# Mutating a minibinder against an Amylibacter glutathione S-transferase

The target was a glutathione S-transferase from Amylibacter, possibly a single domain of the protein.

Target sequence: MPRPILYSFRRCPYAMRARLALEAGGIDVELREIIFRDKAPEFLATSPKGTVPVLVSDNDVLLEESLDIIRWSMEASKAGEILTPDAGSTDKAIALIERMDADFKPHLDKYKYASRYEDVDGIASRSEGSKFIEELEDMLAGQPYLYGQKRSVADIGVAPFVRQFAHVDQDWFYGQDWTNAIKWLDAFKASPEFLRIMKKYPKWVAGDDAIIFPPEID

The site combined exposed aromatic residues (Phe9, Phe36, Tyr111, Tyr113) with basic ones (Arg10, Arg11, Arg37, Lys112, Arg163) and a stretch running from His167 to Asp171. The binder was a helical protein of 94 residues.

Starting binder: SLAERLVNYVKGKITVDELLDRLNDFLSENDLIDQGEYFFDEVKKKGLKTYEDIIKLLLKIVEKNKIAFGSPGKKIKKLYKDVFGIDDYDKFVR

Predicted starting complex, target first:
């Protein structure tokens, strides 16, 4: 059986979600790193919209959305046991991720890249996005993860985007009265799982030896 | 202009392709993902091939994204060093 193929870009937060789910499940994939400048023609032939992550399963099923890759990983592997929250439910965790994508992500995008959006004040967008961070701050009161005492699908779906938000202006973010969210984000950034999925890989070129993800644990 | 000074500085030292490779690496490694996607989409869409056009687009993106490049311009100094080989940003722009 051929391995699944993952088209990924290392620092894309949607691709981070996919890599974190695959890592949790111990699902070996052939990783194909895509870069800004010169997206591989084979990738564009596979997924014409040209966005990562894209997974081609061992049964040739095409998954072009990070949440679909997460669901697939949880159904196909031990990721389902590992990423199920101990408080709440998987459905509630996924609903939080979907609300983040709908409500927070547009403000994050405007904050990160105001020149794409006519008449956008990036600081105003930061203020709007902060409302979601304040919600997370409340959720993290008295617990290390969004849905309890263990990491779940909510954490891997949300943290990569909160990381982007923080990294636009770290001095500002870390100066906010968000003790719980800051502790949670820093734990995520320092976690063995996150460090593992953030290994650098060269741009994929057709004909290269396969690169297997997740990498061996040292 | 700043664009002309940067063009004169890099012309003959690195090729346009090398400049683009360095920009790809810089934008990807410094949490400037959306800026990198926009930059390279524009380069491809408009067929930008000269130092002048590429550097003008870069400087426009920097100006429009001051928050993302870090206040007071921490990523700007890194951009000048990593992409252009300019170690002393303050001296270069004076």
């Amino acid at each position: 059986m051929p391995r699944p193929i993952l088209y990924s870009f290392r620092r894309c937060p949607y691709a981070m979600r996919a890599r974190l789910a695959l890592e949790a499940g111990g699902i070996d994939v052939e990783l194909r790193e895509i870069i800004f400048r010169d997206k591989a023609p084979e990738f564009l032939a596979t997924s014409p919209k040209g966005t990562v992550p894209v997974l081609v399963s061992d049964n040739d099923v095409l998954l072009e959305e990070s949440l679909d890759i997460i669901r697939w990983s949880m159904e196909a592997s031990k990721a389902g046991e590992i990423l199920t929250p101990d408080a709440g439910s998987t459905d509630k965790a996924i609903a939080l991720i979907e609300r983040m994508d709908a409500d927070f992500k547009p403000h994050l995008d405007k904050y990160k890249y105001a020149s794409r959006y006519e008449d956008v004040d990036g600081i105003a967008s930061r203020s709007e996005g902060s409302k979601f961070i304040e919600e997370l701050e409340d959720m993290l009161a008295g617990q290390p993860y969004l849905y309890g005492q263990k990491r779940s699908v909510a954490d891997i779906g949300v943290a990569p985007f909160v990381r982007q938000f923080a990294h636009v202006d770290q001095d500002w973010f870390y100066g906010q009265d968000w003790t719980n969210a800051i502790k949670w984000l820093d734990a995520f950034k320092a976690s063995p799982e996150f460090l593992r999925i953030m290994k650098k890989y060269p741009k994929w070129v057709a004909g290269d030896d396969a690169i297997i993800f997740p990498p061996e644990i040292d | 202009s700043l664009a002309e000074r940067l063009v004169n500085y890099v012309k003959g030292k690195i090729t346009v392709d090398e400049l683009l490779d360095r920009l790809n690496d810089f934008l990807s490694e410094n949490d400037l993902i959306d800026q990198g996607e926009y930059f390279f989409d524009e380069v491809k869409k408009k067929g930008l091939k000269t130092y002048e056009d590429i550097i003008k687009l870069l400087l426009k993106i920097v100006e429009k994204n001051k928050i993302a490049f870090g206040s007071p311009g921490k990523k700007i100094k890194k951009l000048y060093k990593d992409v252009f080989g300019i170690d002393d940003y303050d001296k270069f722009v004076r």

All structures and binding effects described here were computed, and none was measured. Each variant was made from, and compared with, the best design so far, called the parent. Mutated residues always belong to the binder.

## 1. Leu20 to Val and Ile33 to Lys

Leu20, in helix 2, lay against target Arg37, and Ile33, in helix 3, against target Phe9 and Phe36. The variant ranked far lower, with no reliable binding pose. A charged lysine probably suited the aromatic patch poorly, though the shorter valine may also have contributed.

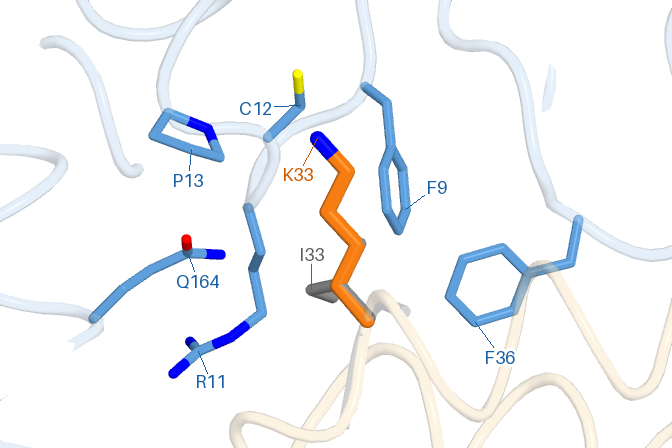
Ile33 to Lys, overlaid on the parent's pose near target Phe9, Arg11 and Phe36, with the old side chain gray, the new one orange and target residues blue. Each close-up shows one of several predicted models, with close polar atoms joined by dashes; the description keeps to bonds found in a majority of the models.

## 2. Asn24 to Phe and Glu37 to Met

Asn24, in helix 2, touched target Ile35, Phe36 and Arg37 and hydrogen-bonded to the backbone there. Glu37, in helix 3, rested on target Phe36. This pair ranked far higher and became the parent.

Phe24 gave up the hydrogen bonds but kept the packing and reached target Phe9, while Met37 stayed on Phe36. Covering this greasy patch with nonpolar side chains likely helped, although neither mutation was tried alone.

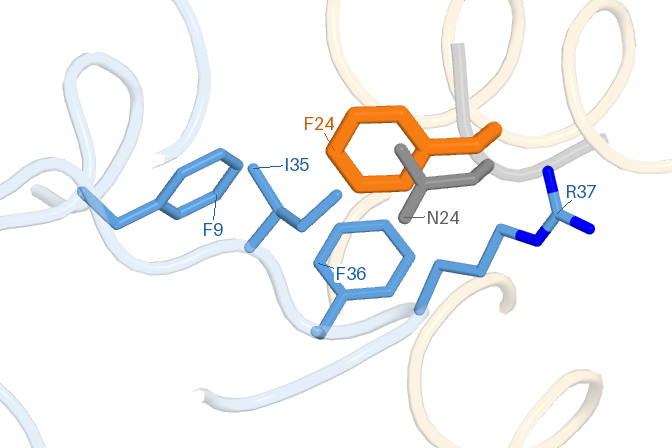
Asn24 to Phe beside target Phe9, Ile35, Phe36 and Arg37.

## 3. Phe40 to Tyr

Phe40, in helix 3, packed against target Phe36 and Arg37. Adding a hydroxyl made the design rank far lower. Tyr40 touched the same residues, so the contacts did not explain the drop; there may have been no room or partner for the polar group.

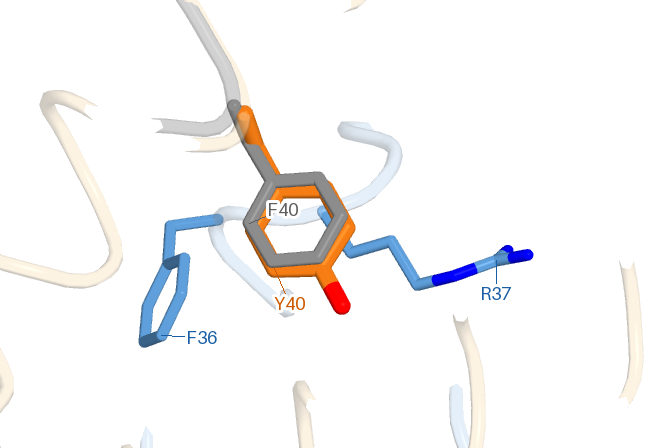
Phe40 to Tyr beside target Phe36 and Arg37.

## 4. Leu20 to Asp and Lys64 to Asn

In this parent Leu20 only grazed target Arg37, and the backbone of Lys64, in helix 4, hydrogen-bonded to target Ser115. The result ranked far lower and could not be placed confidently. Aspartate might have paired with the arginine, but losing leucine's nonpolar bulk, or the change at 64, perhaps mattered more.

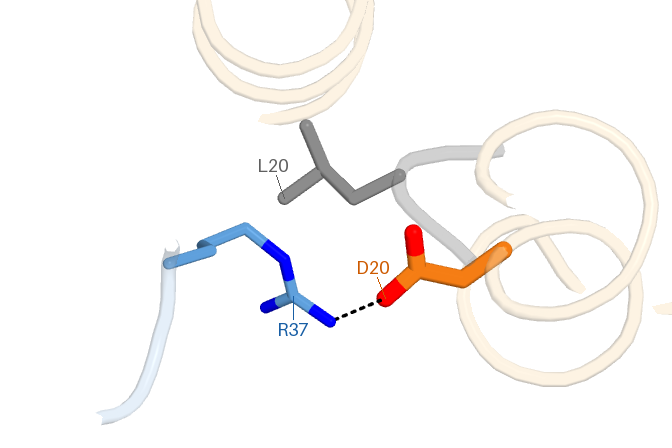
Leu20 to Asp near target Arg37.

## 5. Glu29 to Arg and Ala68 to Gly

Glu29, in helix 2, formed salt bridges with target Arg10 and Arg11. Ala68, in a loop, brushed target Lys112 and Val168. Together the mutations ranked far lower, leaving the pose uncertain. Placing arginine among arginines probably turned attraction into repulsion, and glycine may have loosened the loop.

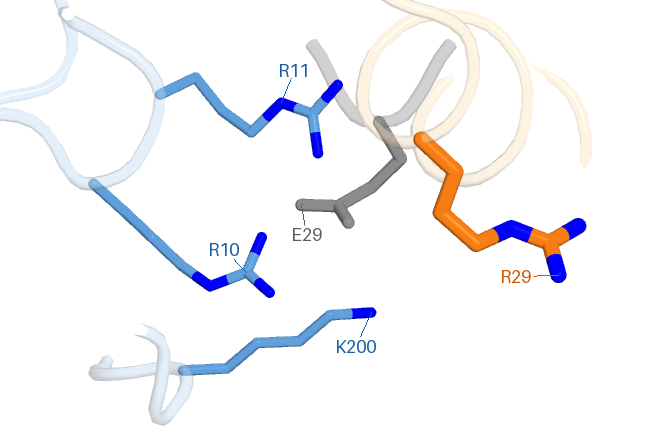
Glu29 to Arg near target Arg10, Arg11 and Lys200.

## 6. Ser28 to Ala and Phe40 to Ser

Ser28, in helix 2, sat against target Phe9 and Phe36, its backbone bonded to target Arg11. Phe40 covered target Phe36 and Arg37. The variant ranked far lower.

Ala28 preserved serine's contacts, whereas Ser40 hardly reached its partners, and binder Phe24 slipped off target Phe9 and Ile35. The missing ring at 40 was the likelier cause.

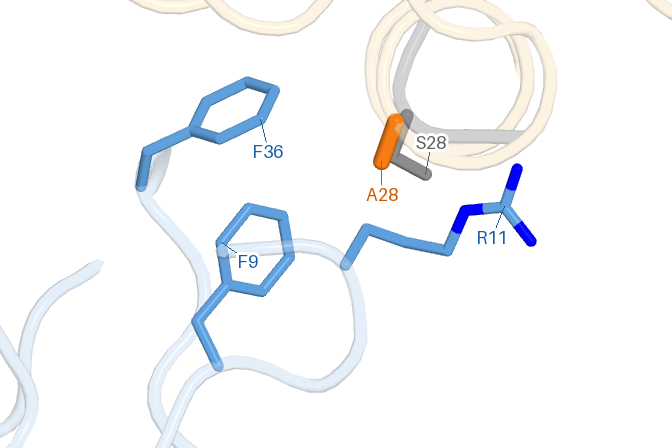
Ser28 to Ala beside target Phe9, Arg11 and Phe36.

## 7. Leu20 to Met

Leu20 made only light contact with target Arg37. With methionine there, the design ranked far lower and had no dependable pose. So faint a contact could not account for this; leucine's shape may have supported the binder's own helix packing. The changes at 20 could therefore have been enough to lower variants 1 and 4.

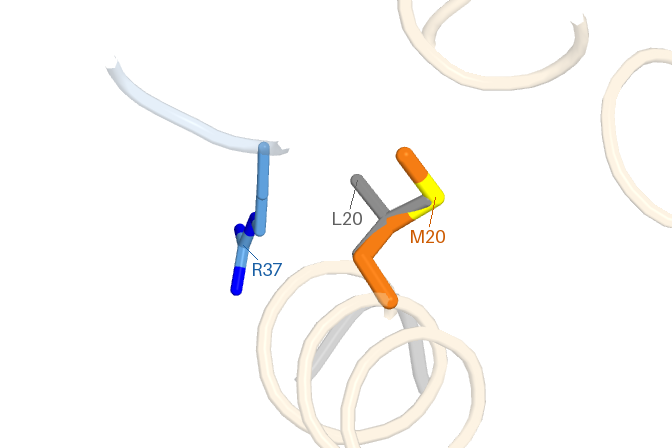
Leu20 to Met, overlaid on the parent's pose near target Arg37.

## 8. Phe40 to Tyr and Asn65 to Gln

Phe40 lay on target Phe36 and Arg37, while Asn65, in a loop, packed against target Tyr113 and hydrogen-bonded to target Ser115. The combination ranked far lower, and no convincing pose emerged. Tyr40 alone had been costly but had kept a pose, so the longer glutamine may have added a misfit.

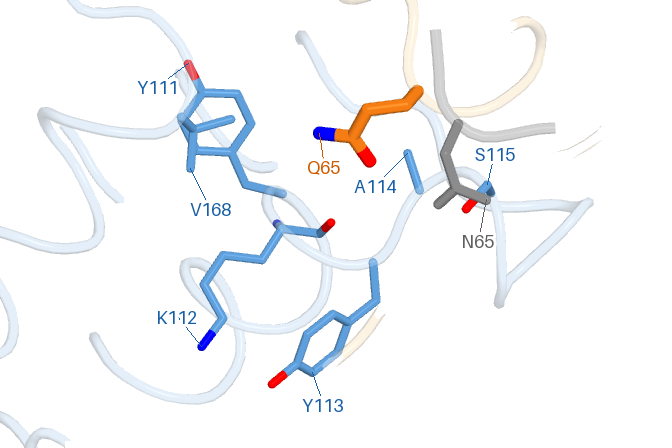
Asn65 to Gln near target Tyr113 and Ser115.

## 9. Tyr38 to Leu

Tyr38, in helix 3, leaned on target Tyr113. The leucine variant ranked far lower. Leu38 still touched that ring, but binder Gln35 no longer did, and binder Ser28 and Glu29 lost contacts with target Phe9 and Arg11, respectively. The smaller side chain may have shifted how the helices sat.

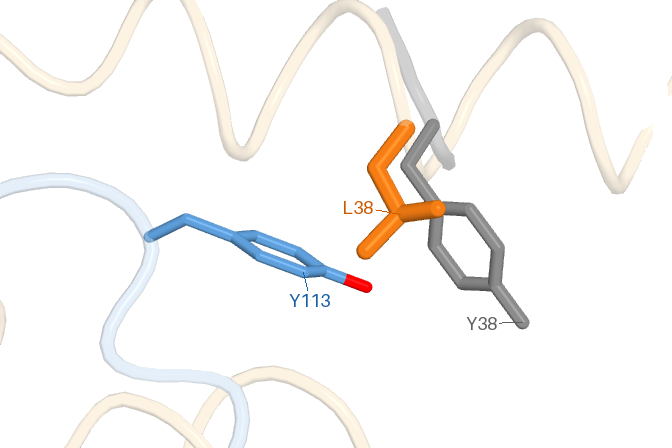
Tyr38 to Leu beside target Tyr113.

## 10. Asp34 to Ser and Lys74 to Leu

Asp34, in helix 3, paired with target Lys112 and touched Tyr113, though it lay close to the like-charged target Asp109. Lys74, in helix 5, paired with target Asp171. This variant ranked far lower, without a trustworthy pose. Giving up the salt bridges plausibly outweighed any relief from repulsion.

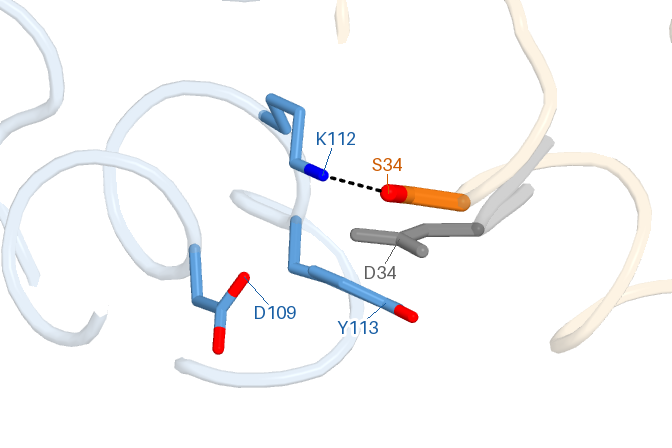
Asp34 to Ser near target Asp109, Lys112 and Tyr113.

## 11. Asp31 to Glu and Phe40 to Leu

Asp31, in the loop between helices 2 and 3, formed a salt bridge with target Arg11 and a hydrogen bond with target His167. Phe40 packed on target Phe36 and Arg37. The design ranked far lower and its placement became unclear. Charge and hydrophobicity were conserved, suggesting that length or shape mattered at one or both positions.

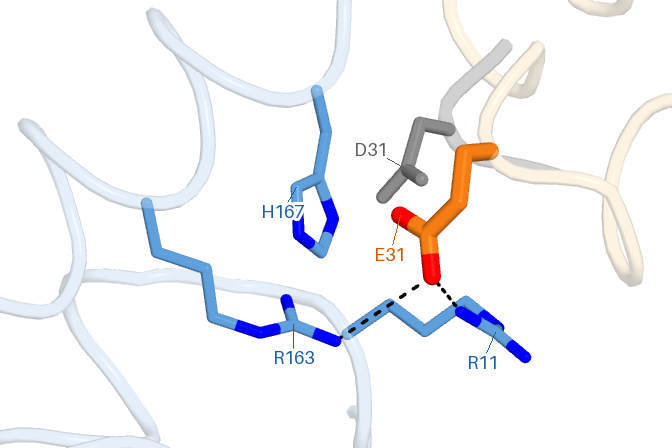
Asp31 to Glu near target Arg11, Arg163 and His167.

## 12. Tyr9 to Lys and Lys64 to Arg

Tyr9, in helix 1, had no lasting contact with the target, and Lys64 bonded through its backbone to target Ser115. The variant ranked higher and was carried forward.

Lys9 also stayed clear, and Arg64 only skimmed Ser115. Elsewhere, binder Ser71 gained hydrogen bonds to target Asp169 and binder Glu29 packed against target Arg11, while binder Tyr38 left target Tyr113. The benefit seemed indirect and could not be assigned to either mutation.

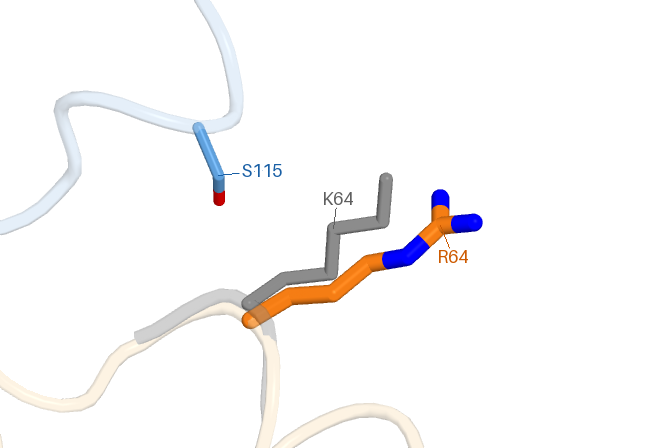
Lys64 to Arg near target Ser115.

## 13. Pro72 to Glu

Pro72, in the loop before helix 5, lightly touched target Asp171. Glutamate ranked higher, giving a new parent. Glu72 made no persistent contact with the target, so the interface offered no explanation. Removing proline's constraint may have eased the loop.

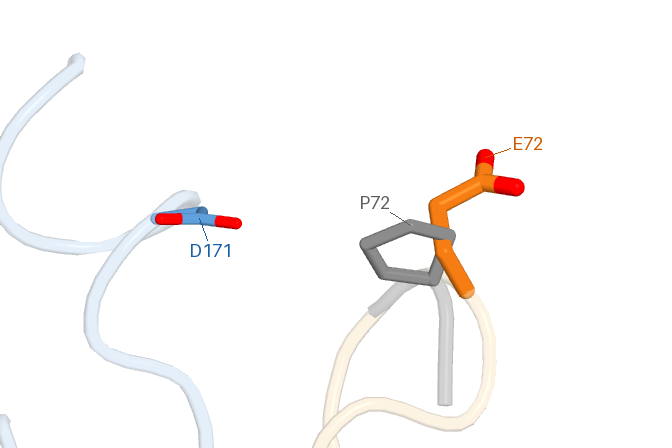
Pro72 to Glu near target Asp171.

## 14. Asp21 to Asn

Asp21, in helix 2, formed a salt bridge with target Arg37. The neutral amide ranked about level with the parent, which was kept. Asn21 hydrogen-bonded to the same arginine, suggesting that the charge was dispensable.

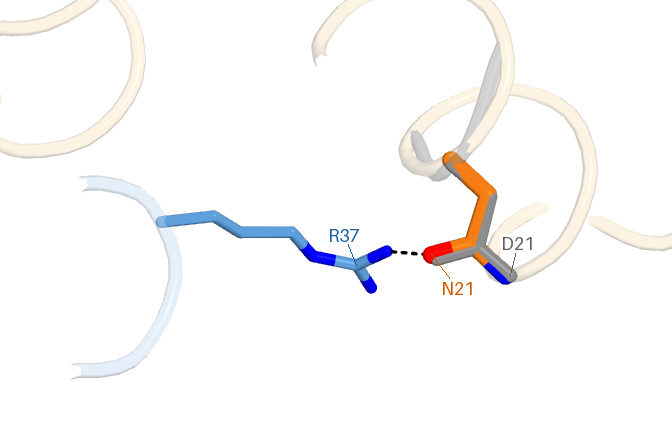
Asp21 to Asn beside target Arg37.

## 15. Asp21 to Glu

The same aspartate, paired with target Arg37, was lengthened to glutamate. The ranking was essentially unchanged, and the parent stayed. Glu21 scarcely reached the arginine, so this salt bridge probably contributed little, perhaps because binder Asp17 also engaged Arg37.

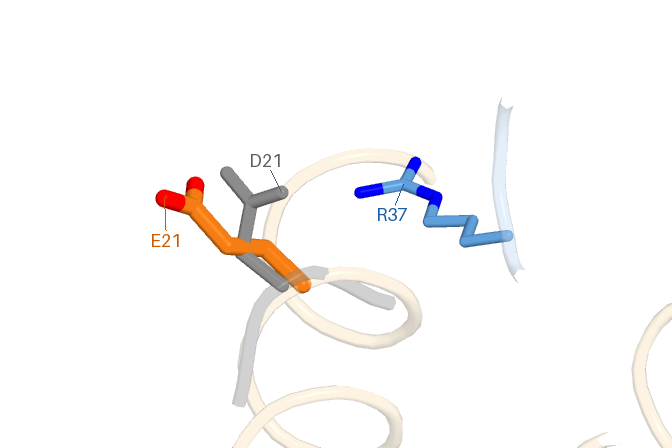
Asp21 to Glu near target Arg37.

## 16. Asn65 to His and Ala68 to Arg

Asn65 touched target Tyr113 and bonded to target Ser115, while Ala68 sat at the fringe of target Lys112 and Val168. The pair ranked far lower.

Arg68 bonded to the Lys112 backbone and packed on Val168, but His65 lost the Ser115 bond and most of its Tyr113 contact. Binder Glu29 also let go of target Arg11. The bulkier loop may have displaced the binder.

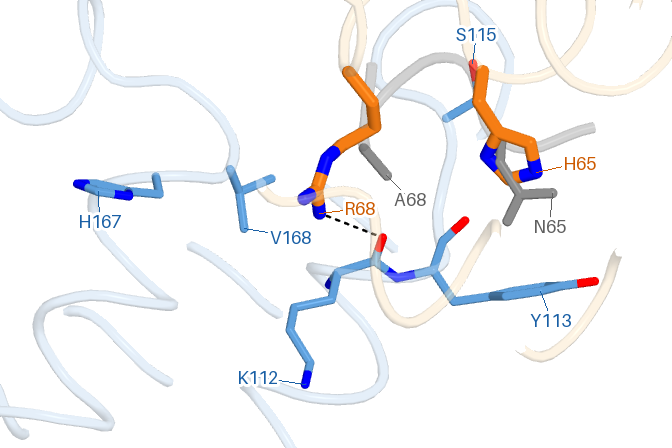
Ala68 to Arg and Asn65 to His near target Lys112, Tyr113, Ser115 and Val168.

## 17. Gly70 to Ala

Gly70, in the same loop, just touched target Val168 and Asp169. With a methyl group added, the design ranked far lower. Ala70 held no stable contact, and hydrogen bonds were lost from the binder's Ser71 backbone to Asp169 and from binder Lys75 to the Val168 backbone. The loop probably needed glycine's small size or backbone freedom.

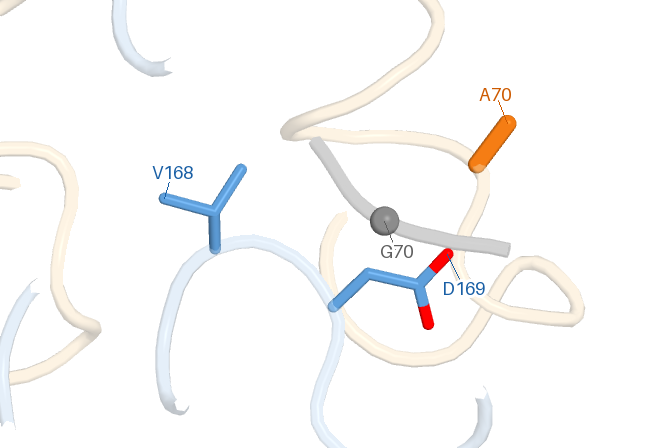
Gly70 to Ala near target Val168 and Asp169.

## The final design and what the target favors

Variant 13 was the best overall, ranking far higher than the start with a confidently predicted interface. It carried Tyr9 to Lys, Asn24 to Phe, Glu37 to Met, Lys64 to Arg and Pro72 to Glu.

Final binder: SLAERLVNKVKGKITVDELLDRLFDFLSENDLIDQGMYFFDEVKKKGLKTYEDIIKLLLKIVERNKIAFGSEGKKIKKLYKDVFGIDDYDKFVR

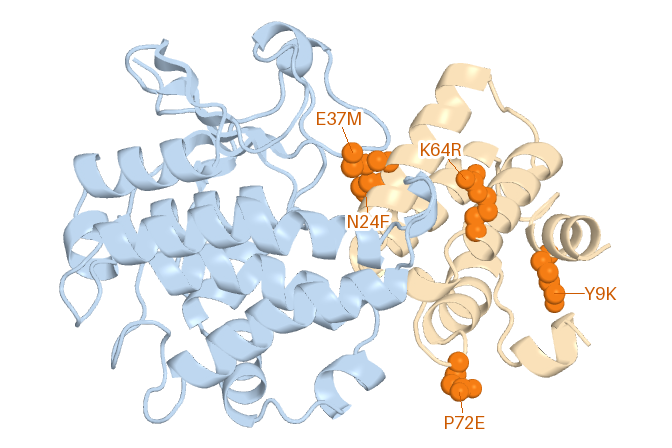
The final complex, with the target pale blue, the binder pale orange and side chains that differ from the start as orange spheres.

The predictions favored nonpolar cover for target Phe9 and Phe36, supplied by binder Phe24, Ile33, Met37 and Phe40. Around it they favored complementary charges: binder Glu29 and Asp31 facing the target's Arg10, Arg11 and Arg163, Asp34 facing target Lys112, and Lys74 facing target Asp171. The preferred binder loop had Asn65 at target Tyr113 and Ser115, small residues at 68 and 70, and Ser71 bonded to target Asp169. Many of these preferences rested on paired mutations or modelled contacts alone.

The clearest changes to avoid, each unfavorable by itself in the predictions, were Leu20 to Met, Tyr38 to Leu, Phe40 to Tyr and Gly70 to Ala. Positive charge at 29 or 33 also looked risky, whereas binder position 21 accepted Asp, Asn or Glu.